# Redesigning a minibinder against shikimate dehydrogenase

The target is shikimate dehydrogenase (AroE) from Nitrososphaerota.

Target sequence: MTSTYAVIGDPIDHSLSPNIHNAAFRSLNLDCTYIGYRIPKGELSAGIEALKTIKIAGFNVTIPHKIEMIKYLDVLDENCNLIGAVNTVSNDNGVLKGYNTDMIGFLDPIKKEI

Starting binder: SEKEEVKELIEEIKDFFDLVVILAKSSSKLKEILLVFYAWLAEIDESQFSEESKSILKESINKRIDELKEMIEKLEQ

Computed backbone of the complex, before any changes:
């Protein structure tokens, strides 16, 4: 099964990340793809439906969508609730969970749950 | 500028790392991610970045490699 990841925002066209990530995936023969997906302000709802349609595994969120994204999420991680902004979204069979990974010590709770 | 490219790439490395760690559900998946970060070290070595920029980028990538190794070790204990 192909795993697709994305970074969304506006602008997004200048991101170097997809080229480097995809080169690594190809060199390892991993069936994974990383895409940059430009979503203008005001078009977030349609952009999220497109991501769900392609069954995105998860995505990073950049300007201008970090705050507005919250209203489209099913579950918010504790840090995301505290900050009121999202930079990472997981998709577990259509259930979208938001995270904010900019806080010091974010990974310590995740390490316990793994 | 190259300096700005390096700063952006460091941020993208961190953001991707956080995403895939959140998505990982097993040590097997974390090991796949570890291999991706090793492949990035090779890509950086073959890039046209200056030696100073390569050093900075590899330091950021090696930090994530060390974190992945720690997570894998704890999960398999």
């Amino acid at each position: 099964m192909t795993s697709t990841y994305a970074v969304i925002g506006d602008p997004i066209d200048h991101s170097l990340s997809p080229n480097i990530h995809n080169a690594a995936f190809r060199s390892l023969n991993l069936d994974c793809t990383y895409i940059g997906y430009r979503i203008p302000k005001g078009e977030l709802s349609a952009g999220i439906e497109a991501l769900k349609t392609i069954k995105i595994a998860g995505f990073n969120v950049t300007i201008p969508h970090k705050i507005e994204m919250i209203k489209y999420l099913d579950v918010l991680d504790e840090n995301c609730n505290l900050i009121g902004a999202v930079n990472t979204v997981s998709n577990d069979n259509g259930v979208l969970k938001g995270y904010n990974t900019d806080m010091i010590g974010f990974l310590d709770p995740i390490k316990k749950e793994i | 500028s190259e300096k700005e490219e390096v700063k952006e790439l460091i941020e993208e490395i961190k953001d991707f790392f956080d995403l895939v760690v959140i998505l990982a559900k097993s040590s097997s998946k974390l090991k796949e991610i570890l291999l991706v970060f090793y492949a990035w070290l090779a890509e950086i070595d073959e890039s046209q970045f200056s030696e100073e920029s390569k050093s900075i980028l590899k330091e950021s990538i090696n930090k994530r490699i060390d974190e992945l190794k720690e997570m894998i070790e704890k999960l398999e204990q």

However plausible they look, the structures and binding effects described here are computed predictions, not measurements.

## Helix 1 and the neighboring helices

Round 1 makes two mutations in binder helix 1, Asp15Lys and Asp18Ile. The backbone of Asp15 hydrogen-bonds to target Asn60, while Asp18 rests on target Thr101 and hydrogen-bonds to it. Against the incumbent, the best design so far and here the starting binder, the pair likely loses on binding. The mutant cannot be placed reliably on the target, so no contacts explain the loss. Both mutations are dropped.

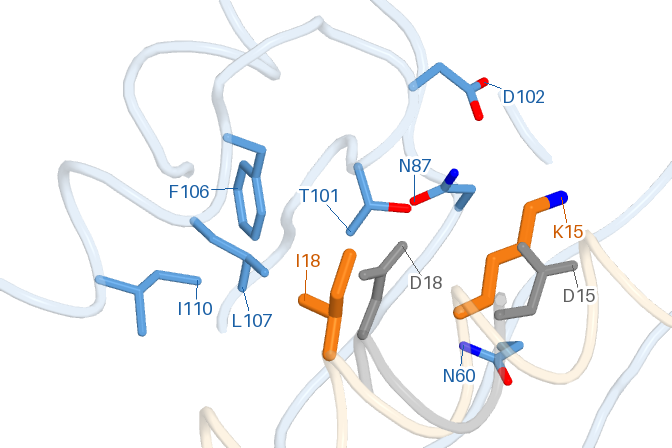
Asp15Lys and Asp18Ile near target Asn60, Thr101 and Asp102, with old side chains in gray, new ones in orange and target residues in blue. Each close-up shows one of several predicted models, with close polar atoms joined by dashes; the text follows the consensus of the predictions, so the two can differ.

Round 2 tries Glu5Trp, Phe16Asp and Val21Ala in the same helix. Glu5 lies against target Leu16, Phe16 sits among target His21, Phe25 and Tyr34, and Val21 grazes target Ile110. If this trio is tested, it should come out far behind the incumbent. No dependable binding mode emerges. Phe16Asp is the natural suspect, since burying a carboxylate among aromatic rings is costly, but its effect is not isolated.

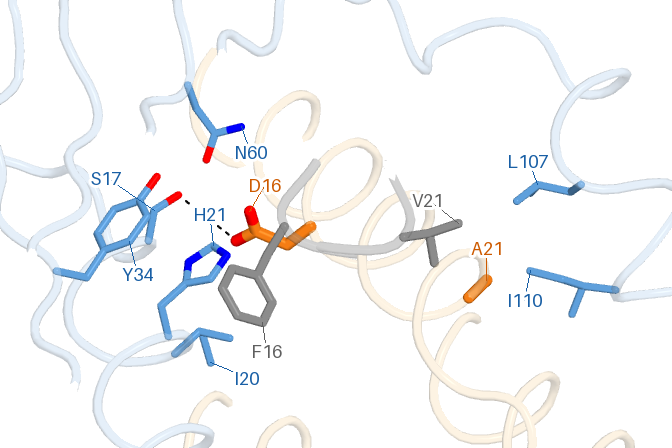
Phe16Asp and Val21Ala, with target His21, Tyr34, Asn60 and Ile110.

Round 3 combines Val36Ala in helix 2 with Glu70Ser and Leu75Met in helix 3. Val36 touches target Phe25 and Leu28, Glu70 brushes target Lys111, and Leu75 has no lasting partner. The set is flagged as probably binding more loosely than the incumbent. Ala36 keeps target Phe25 but no longer reaches Leu28, and neither new helix 3 residue engages the target. Although binder Leu9 picks up target Ser17, the shorter alanine may leave a hydrophobic patch poorly covered.

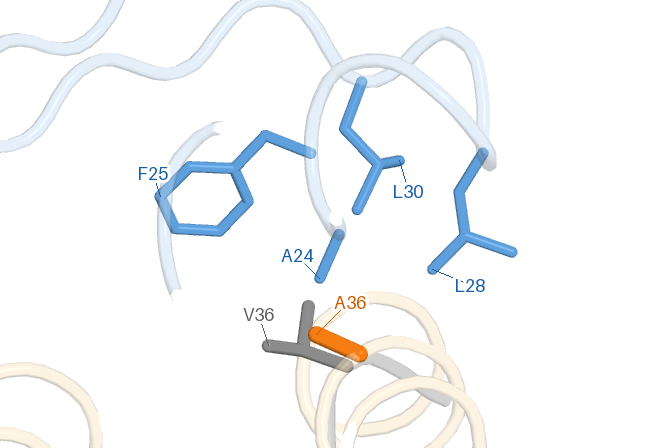
Val36Ala beside target Phe25 and Leu28.

Round 4 brings Leu19Lys and Ile22Lys to helix 1 and Glu32Ile to helix 2. Leu19 lies on the target's strands at Tyr5, Gly58, Phe59, Asn60 and Thr88. Ile22 meets target Thr88, Tyr99 and Phe106, and Glu32 meets target Leu30. These mutations are expected to lower affinity for the target. The binder docks differently, with Lys19 skimming target Asp102, Lys22 out of contact and Ile32 on target Leu28. Burying two charges against the strands is probably unfavorable.

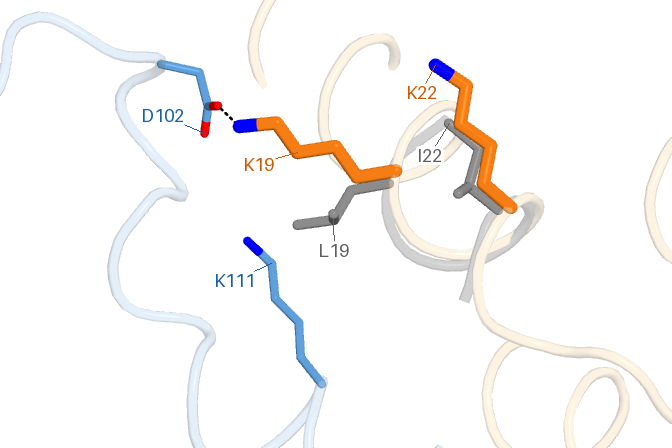
Leu19Lys and Ile22Lys with target Asp102 and Lys111, the old binder superimposed on the new pose.

Round 5 tests Glu8Arg and Leu23Phe in helix 1, plus Val36Ile. Glu8 has no stable contact, Leu23 nestles against target Tyr5, Ala57 and Ser90, and Val36 covers target Phe25 and Leu28. Introducing the three sharply decreases predicted affinity. The modelled complex is too uncertain to read, though enlarging two packed side chains could crowd the interface.

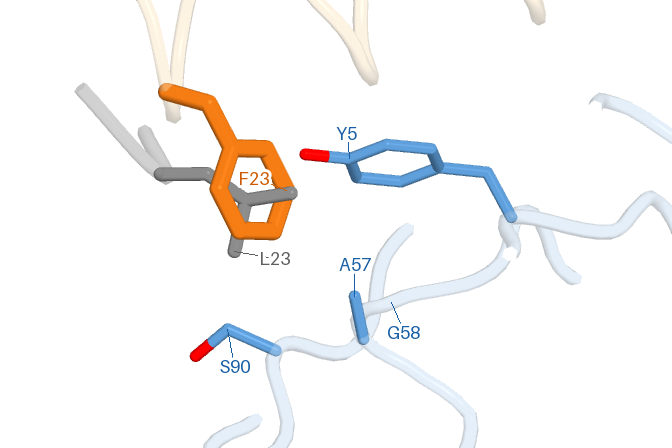
Leu23Phe among target Tyr5, Ala57, Gly58 and Ser90.

Round 6 takes Leu23Phe alone, again replacing the leucine beside target Tyr5, Ala57 and Ser90. Against the incumbent, it likely loses on binding. Once more there is no trustworthy placement, and this time one mutation is responsible. A broad, rigid ring may not fit where leucine does. The loss is smaller than in round 5, suggesting that the other mutations there added harm.

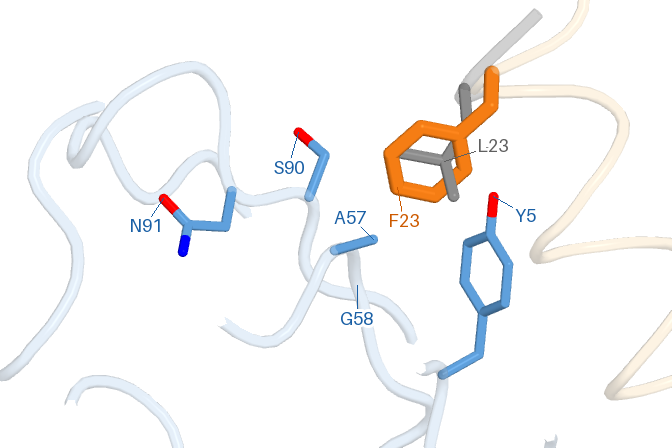
Leu23Phe with target Tyr5, Ala57, Ser90 and Asn91.

## The rim of the interface and the Thr101 patch

Round 7 alters helix 2 with Glu32Phe and Leu35Lys, where the original residues lean on target Leu30 and Leu28, respectively. If the pair is tested, it should come out level with the incumbent, which stays. Phe32 still touches target Leu30, while Lys35 hardly reaches target Leu28. Binder Phe16 gains target Tyr5 and binder Glu43 gains target Ala23, but the salt bridge from binder Lys14 to target Asp102 is lost. These shifts may cancel.

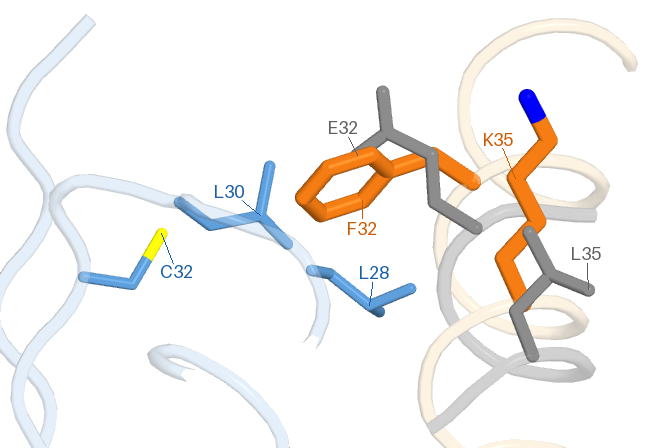
Glu32Phe and Leu35Lys next to target Leu28 and Leu30.

Round 8 makes Met71Trp, at a helix 3 position with no persistent target contact. It is flagged as probably indistinguishable from the incumbent in binding. The tryptophan finds no partner either, so its extra surface presumably has nothing to contribute. It is not kept.

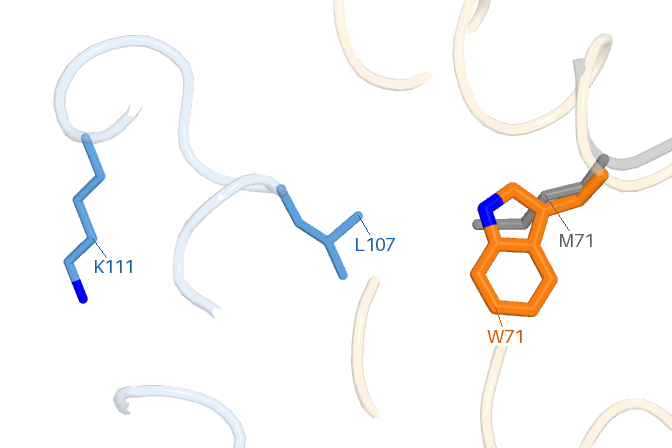
Met71Trp, with target Leu107 and Lys111.

Round 9 combines Asp18Ser, Val21Leu and Glu32Val. Asp18 hydrogen-bonds to target Thr101, Val21 just reaches target Ile110, and Glu32 rests on target Leu30. Together they are expected to lower affinity greatly. With no credible bound structure, the cause remains unclear.

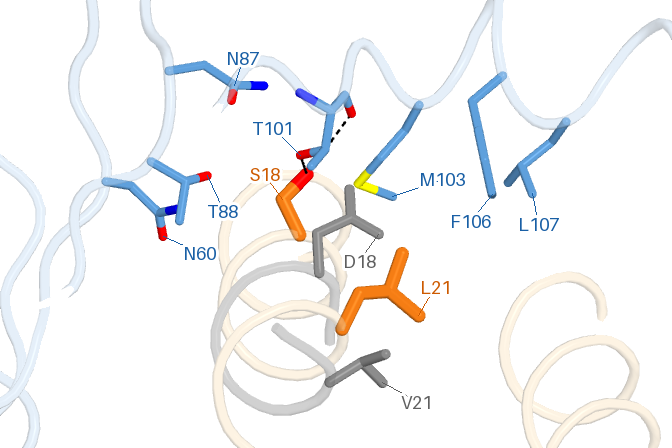
Asp18Ser and Val21Leu near target Thr101, Phe106 and Leu107.

Round 10 tries Glu5Lys, Ile22Met and Leu35Ile. Glu5 and Leu35 touch target Leu16 and Leu28, respectively, and Ile22 fits against target Thr88, Tyr99 and Phe106. Introducing them decreases computed affinity by a wide margin. The binder's position is unresolved, so the charge reversal cannot be separated from the two changes in shape.

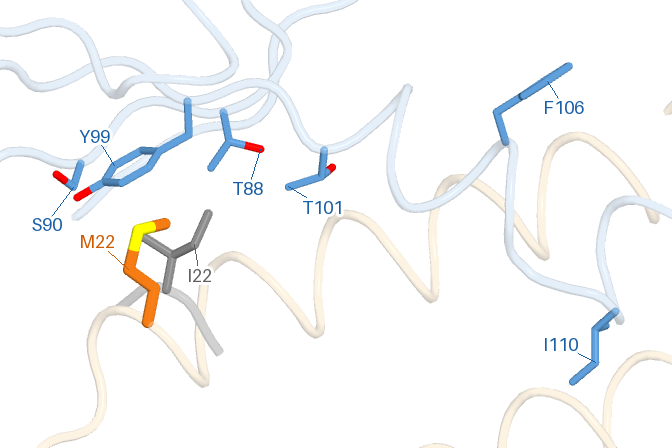
Ile22Met beside target Thr88, Tyr99 and Phe106.

Round 11 pairs Glu43Asn in helix 2 with Glu70Lys in helix 3. The glutamates make only glancing contact with target Ala23 and Lys111, respectively. Against the incumbent, still the starting binder, the pair likely loses on binding. Asn43 settles on target Ala24 and Leu28, and binder Phe16 gains target Tyr5. However, Lys70 holds no contact, and binder Lys14 loses its salt bridge to target Asp102. That loss, or repulsion between Lys70 and target Lys111, may outweigh the added packing.

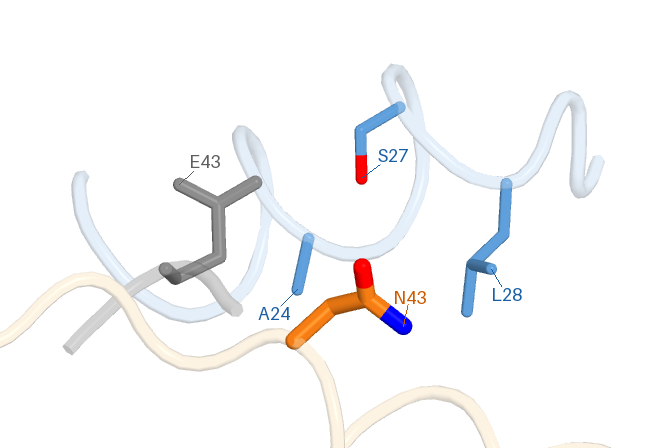
Glu43Asn with target Ala24, Ser27 and Leu28, the old binder superimposed on the new pose.

Round 12 makes Leu9Ser and Asp18Trp in helix 1. Leu9 lies on target Ile20, and Asp18 hydrogen-bonds to target Thr101. If the pair is tested, it should come out far ahead of the incumbent, and both mutations are carried forward.

Ser9 touches target Leu16 and hydrogen-bonds to its backbone, while Trp18 spreads across target Thr101 and Leu107. Binder Phe16 and Glu43 gain packing too, although binder Lys14 gives up a hydrogen bond, Glu12 and Ile22 lose some packing, and Glu11 approaches the like-charged target Asp102. A small hydroxyl suits exposed backbone and an indole can cover nonpolar surface, so either mutation, or both, could account for the gain.

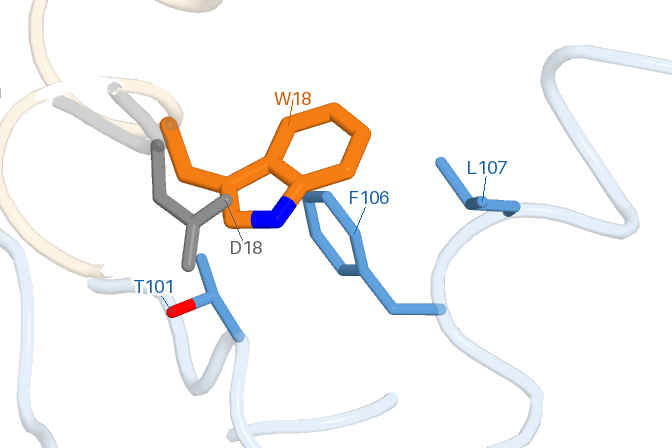
Asp18Trp with target Thr101, Phe106 and Leu107.

## The target's His21 helix and the adjoining strands

Round 13 applies Ser9Lys, Glu12Arg and Leu19Val to helix 1. In the incumbent, Ser9 bonds to the backbone of target Leu16, Glu12 hydrogen-bonds to target His21 and Tyr34, and Leu19 covers the strands around target Phe59. The trio is flagged as probably binding much more loosely. No reliable complex forms in the model. Long cationic side chains may disrupt those hydrogen bonds, and valine may be too short for leucine's site.

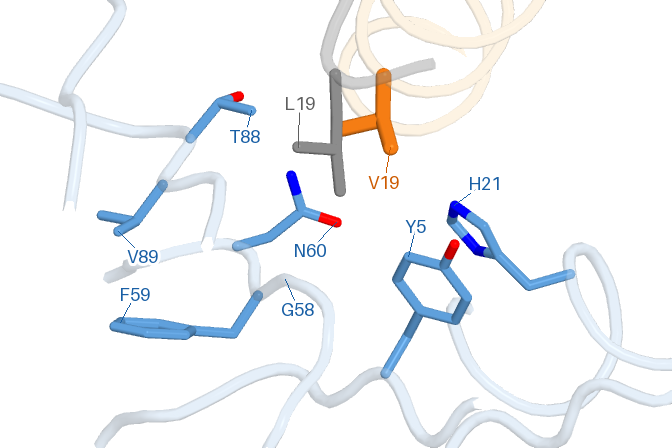
Leu19Val over target Tyr5, Gly58, Phe59, Asn60 and Thr88.

Round 14 makes Trp40Glu in helix 2, where the tryptophan rests against target His21. This mutation is expected to raise affinity substantially, and it joins the incumbent.

Glu40 packs against target Ile20 and His21 and hydrogen-bonds to the histidine. Binder Phe16 gains target Phe25 and a backbone hydrogen bond to target Asn60, and binder Glu5 gains target Leu16. The close approach of binder Glu11 to target Asp102 disappears, as does the contact of binder Leu35 with target Leu28. The slimmer side chain probably lets the binder seat better while giving the histidine a polar partner.

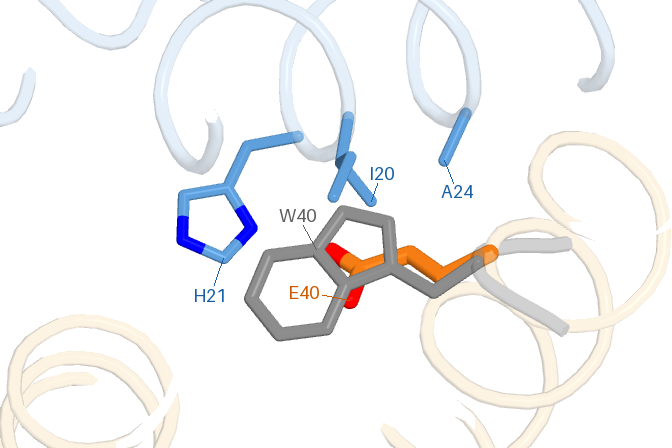
Trp40Glu beside target Ile20, His21 and Ala24.

Round 15 tries Val20Ile and Leu23Lys in helix 1. Both original residues touch target Tyr5, and Leu23 also meets target Ala57 and Ser90. Introducing them leaves predicted affinity about unchanged, so neither is kept.

Both new residues retain target Tyr5. Lys23 also hydrogen-bonds to target Ser90 and the backbones of Ala57 and Asn91, and forms a salt bridge with target Asp92. Its flexible chain seems to fit where phenylalanine's ring does not, but the cost of stripping water from charged groups may offset the new bonds.

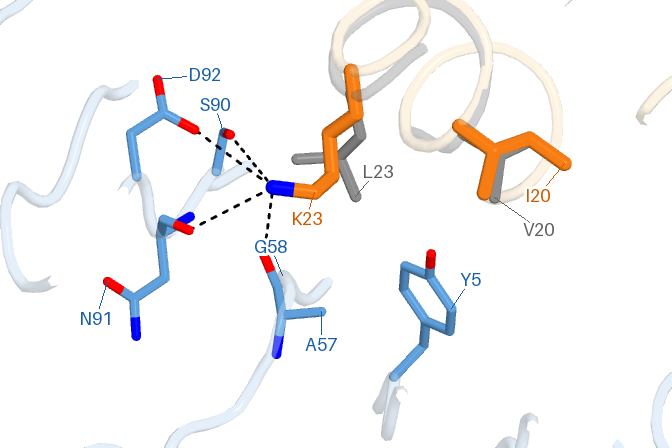
Leu23Lys and Val20Ile with target Tyr5, Ala57, Ser90, Asn91 and Asp92.

Round 16 combines Glu43Ile in helix 2, Ser47Met in the following loop and Met71Ile in helix 3. Glu43 touches target Ala23, while the other two have no regular partner. Against the incumbent, the trio likely wins on binding, and all three are carried forward.

Ile43 keeps target Ala23, Met47 reaches target Ile20, and Ile71 stays out of contact. Binder Ile13 gains target His21, and binder Glu40 gains target Ala24. Better nonpolar coverage of this target helix is a plausible explanation, though no single mutation can be credited.

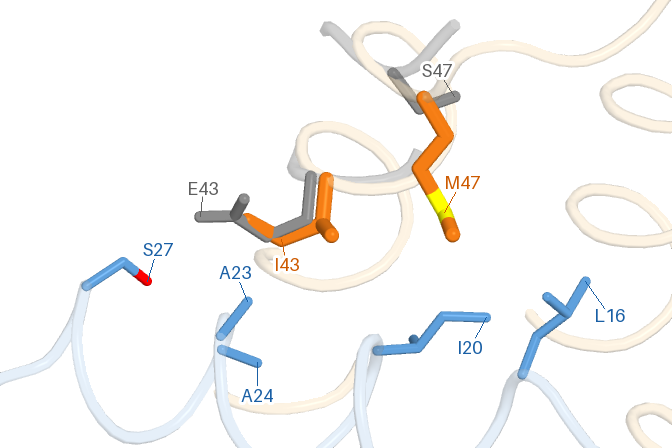
Glu43Ile and Ser47Met along target Ile20, Ala23 and Ala24.

Round 17 tests Glu12His, Glu32Tyr and Glu40Val. Glu12 now hydrogen-bonds to target Ser15 and Ser17, and Glu32 touches target Leu30. Glu40 lies across target Ile20, His21 and Ala24, bonding to the histidine. If this set is tested, it should come out behind the incumbent.

His12 packs against target Val7, Ile12 and Ser15 but hydrogen-bonds only to Ser15, and Tyr32 loses touch with the target. Val40 keeps target Ile20 and His21 without the hydrogen bond. The missing polar bonds may matter more than the new packing.

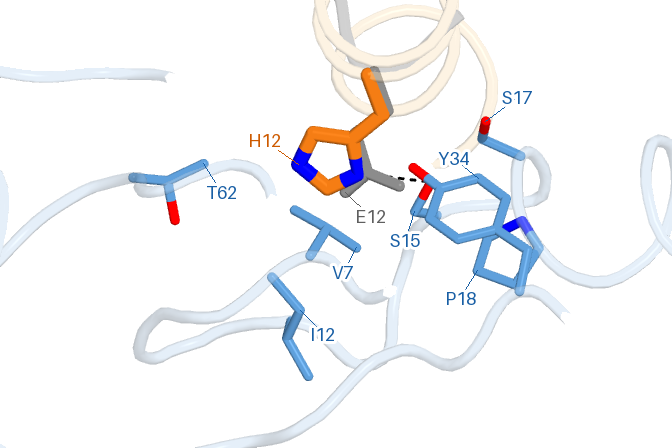
Glu12His near target Val7, Ile12, Ser15 and Ser17.

## The interface as a whole

The best design is the incumbent from round 16, carrying Leu9Ser, Asp18Trp, Trp40Glu, Glu43Ile, Ser47Met and Met71Ile. It is predicted to bind far better than the starting binder, with a confidently modelled interface.

Final binder: SEKEEVKESIEEIKDFFWLVVILAKSSSKLKEILLVFYAELAIIDEMQFSEESKSILKESINKRIDELKEIIEKLEQ

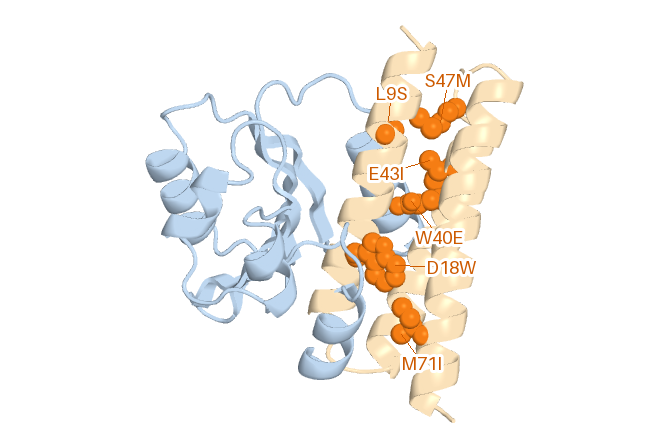
The whole final complex, with the target in pale blue, the binder in pale orange and side chains that differ from the start as orange spheres.

The predictions favor a hydrophobic face on binder helix 1. It places aromatic Phe16 among target Tyr5, His21, Phe25 and Tyr34, and aliphatic Leu19, Ile22 and Leu23 on the target's strands. Binder Val36 covers target Phe25 and Leu28. The favored combinations extend this surface with a large aromatic at binder position 18 and nonpolar side chains at 43 and 47.

Polar residues are favored where they have a partner: binder Ser9 at the backbone of target Leu16, Glu12 at target Ser15 and Ser17, and Lys14 at target Asp102. The clearest case is binder Glu40 at target His21, the only gain traced to a single mutation.

The predictions argue against phenylalanine at binder position 23, although lysine appears tolerated there. Less certainly, because these mutations come in groups, they disfavor charges at 16, 19 and 22, smaller side chains at 19 and 36, and replacing the glutamates at 12 and 40. Extra bulk that does not reach the target, as at position 71, brings no predicted benefit.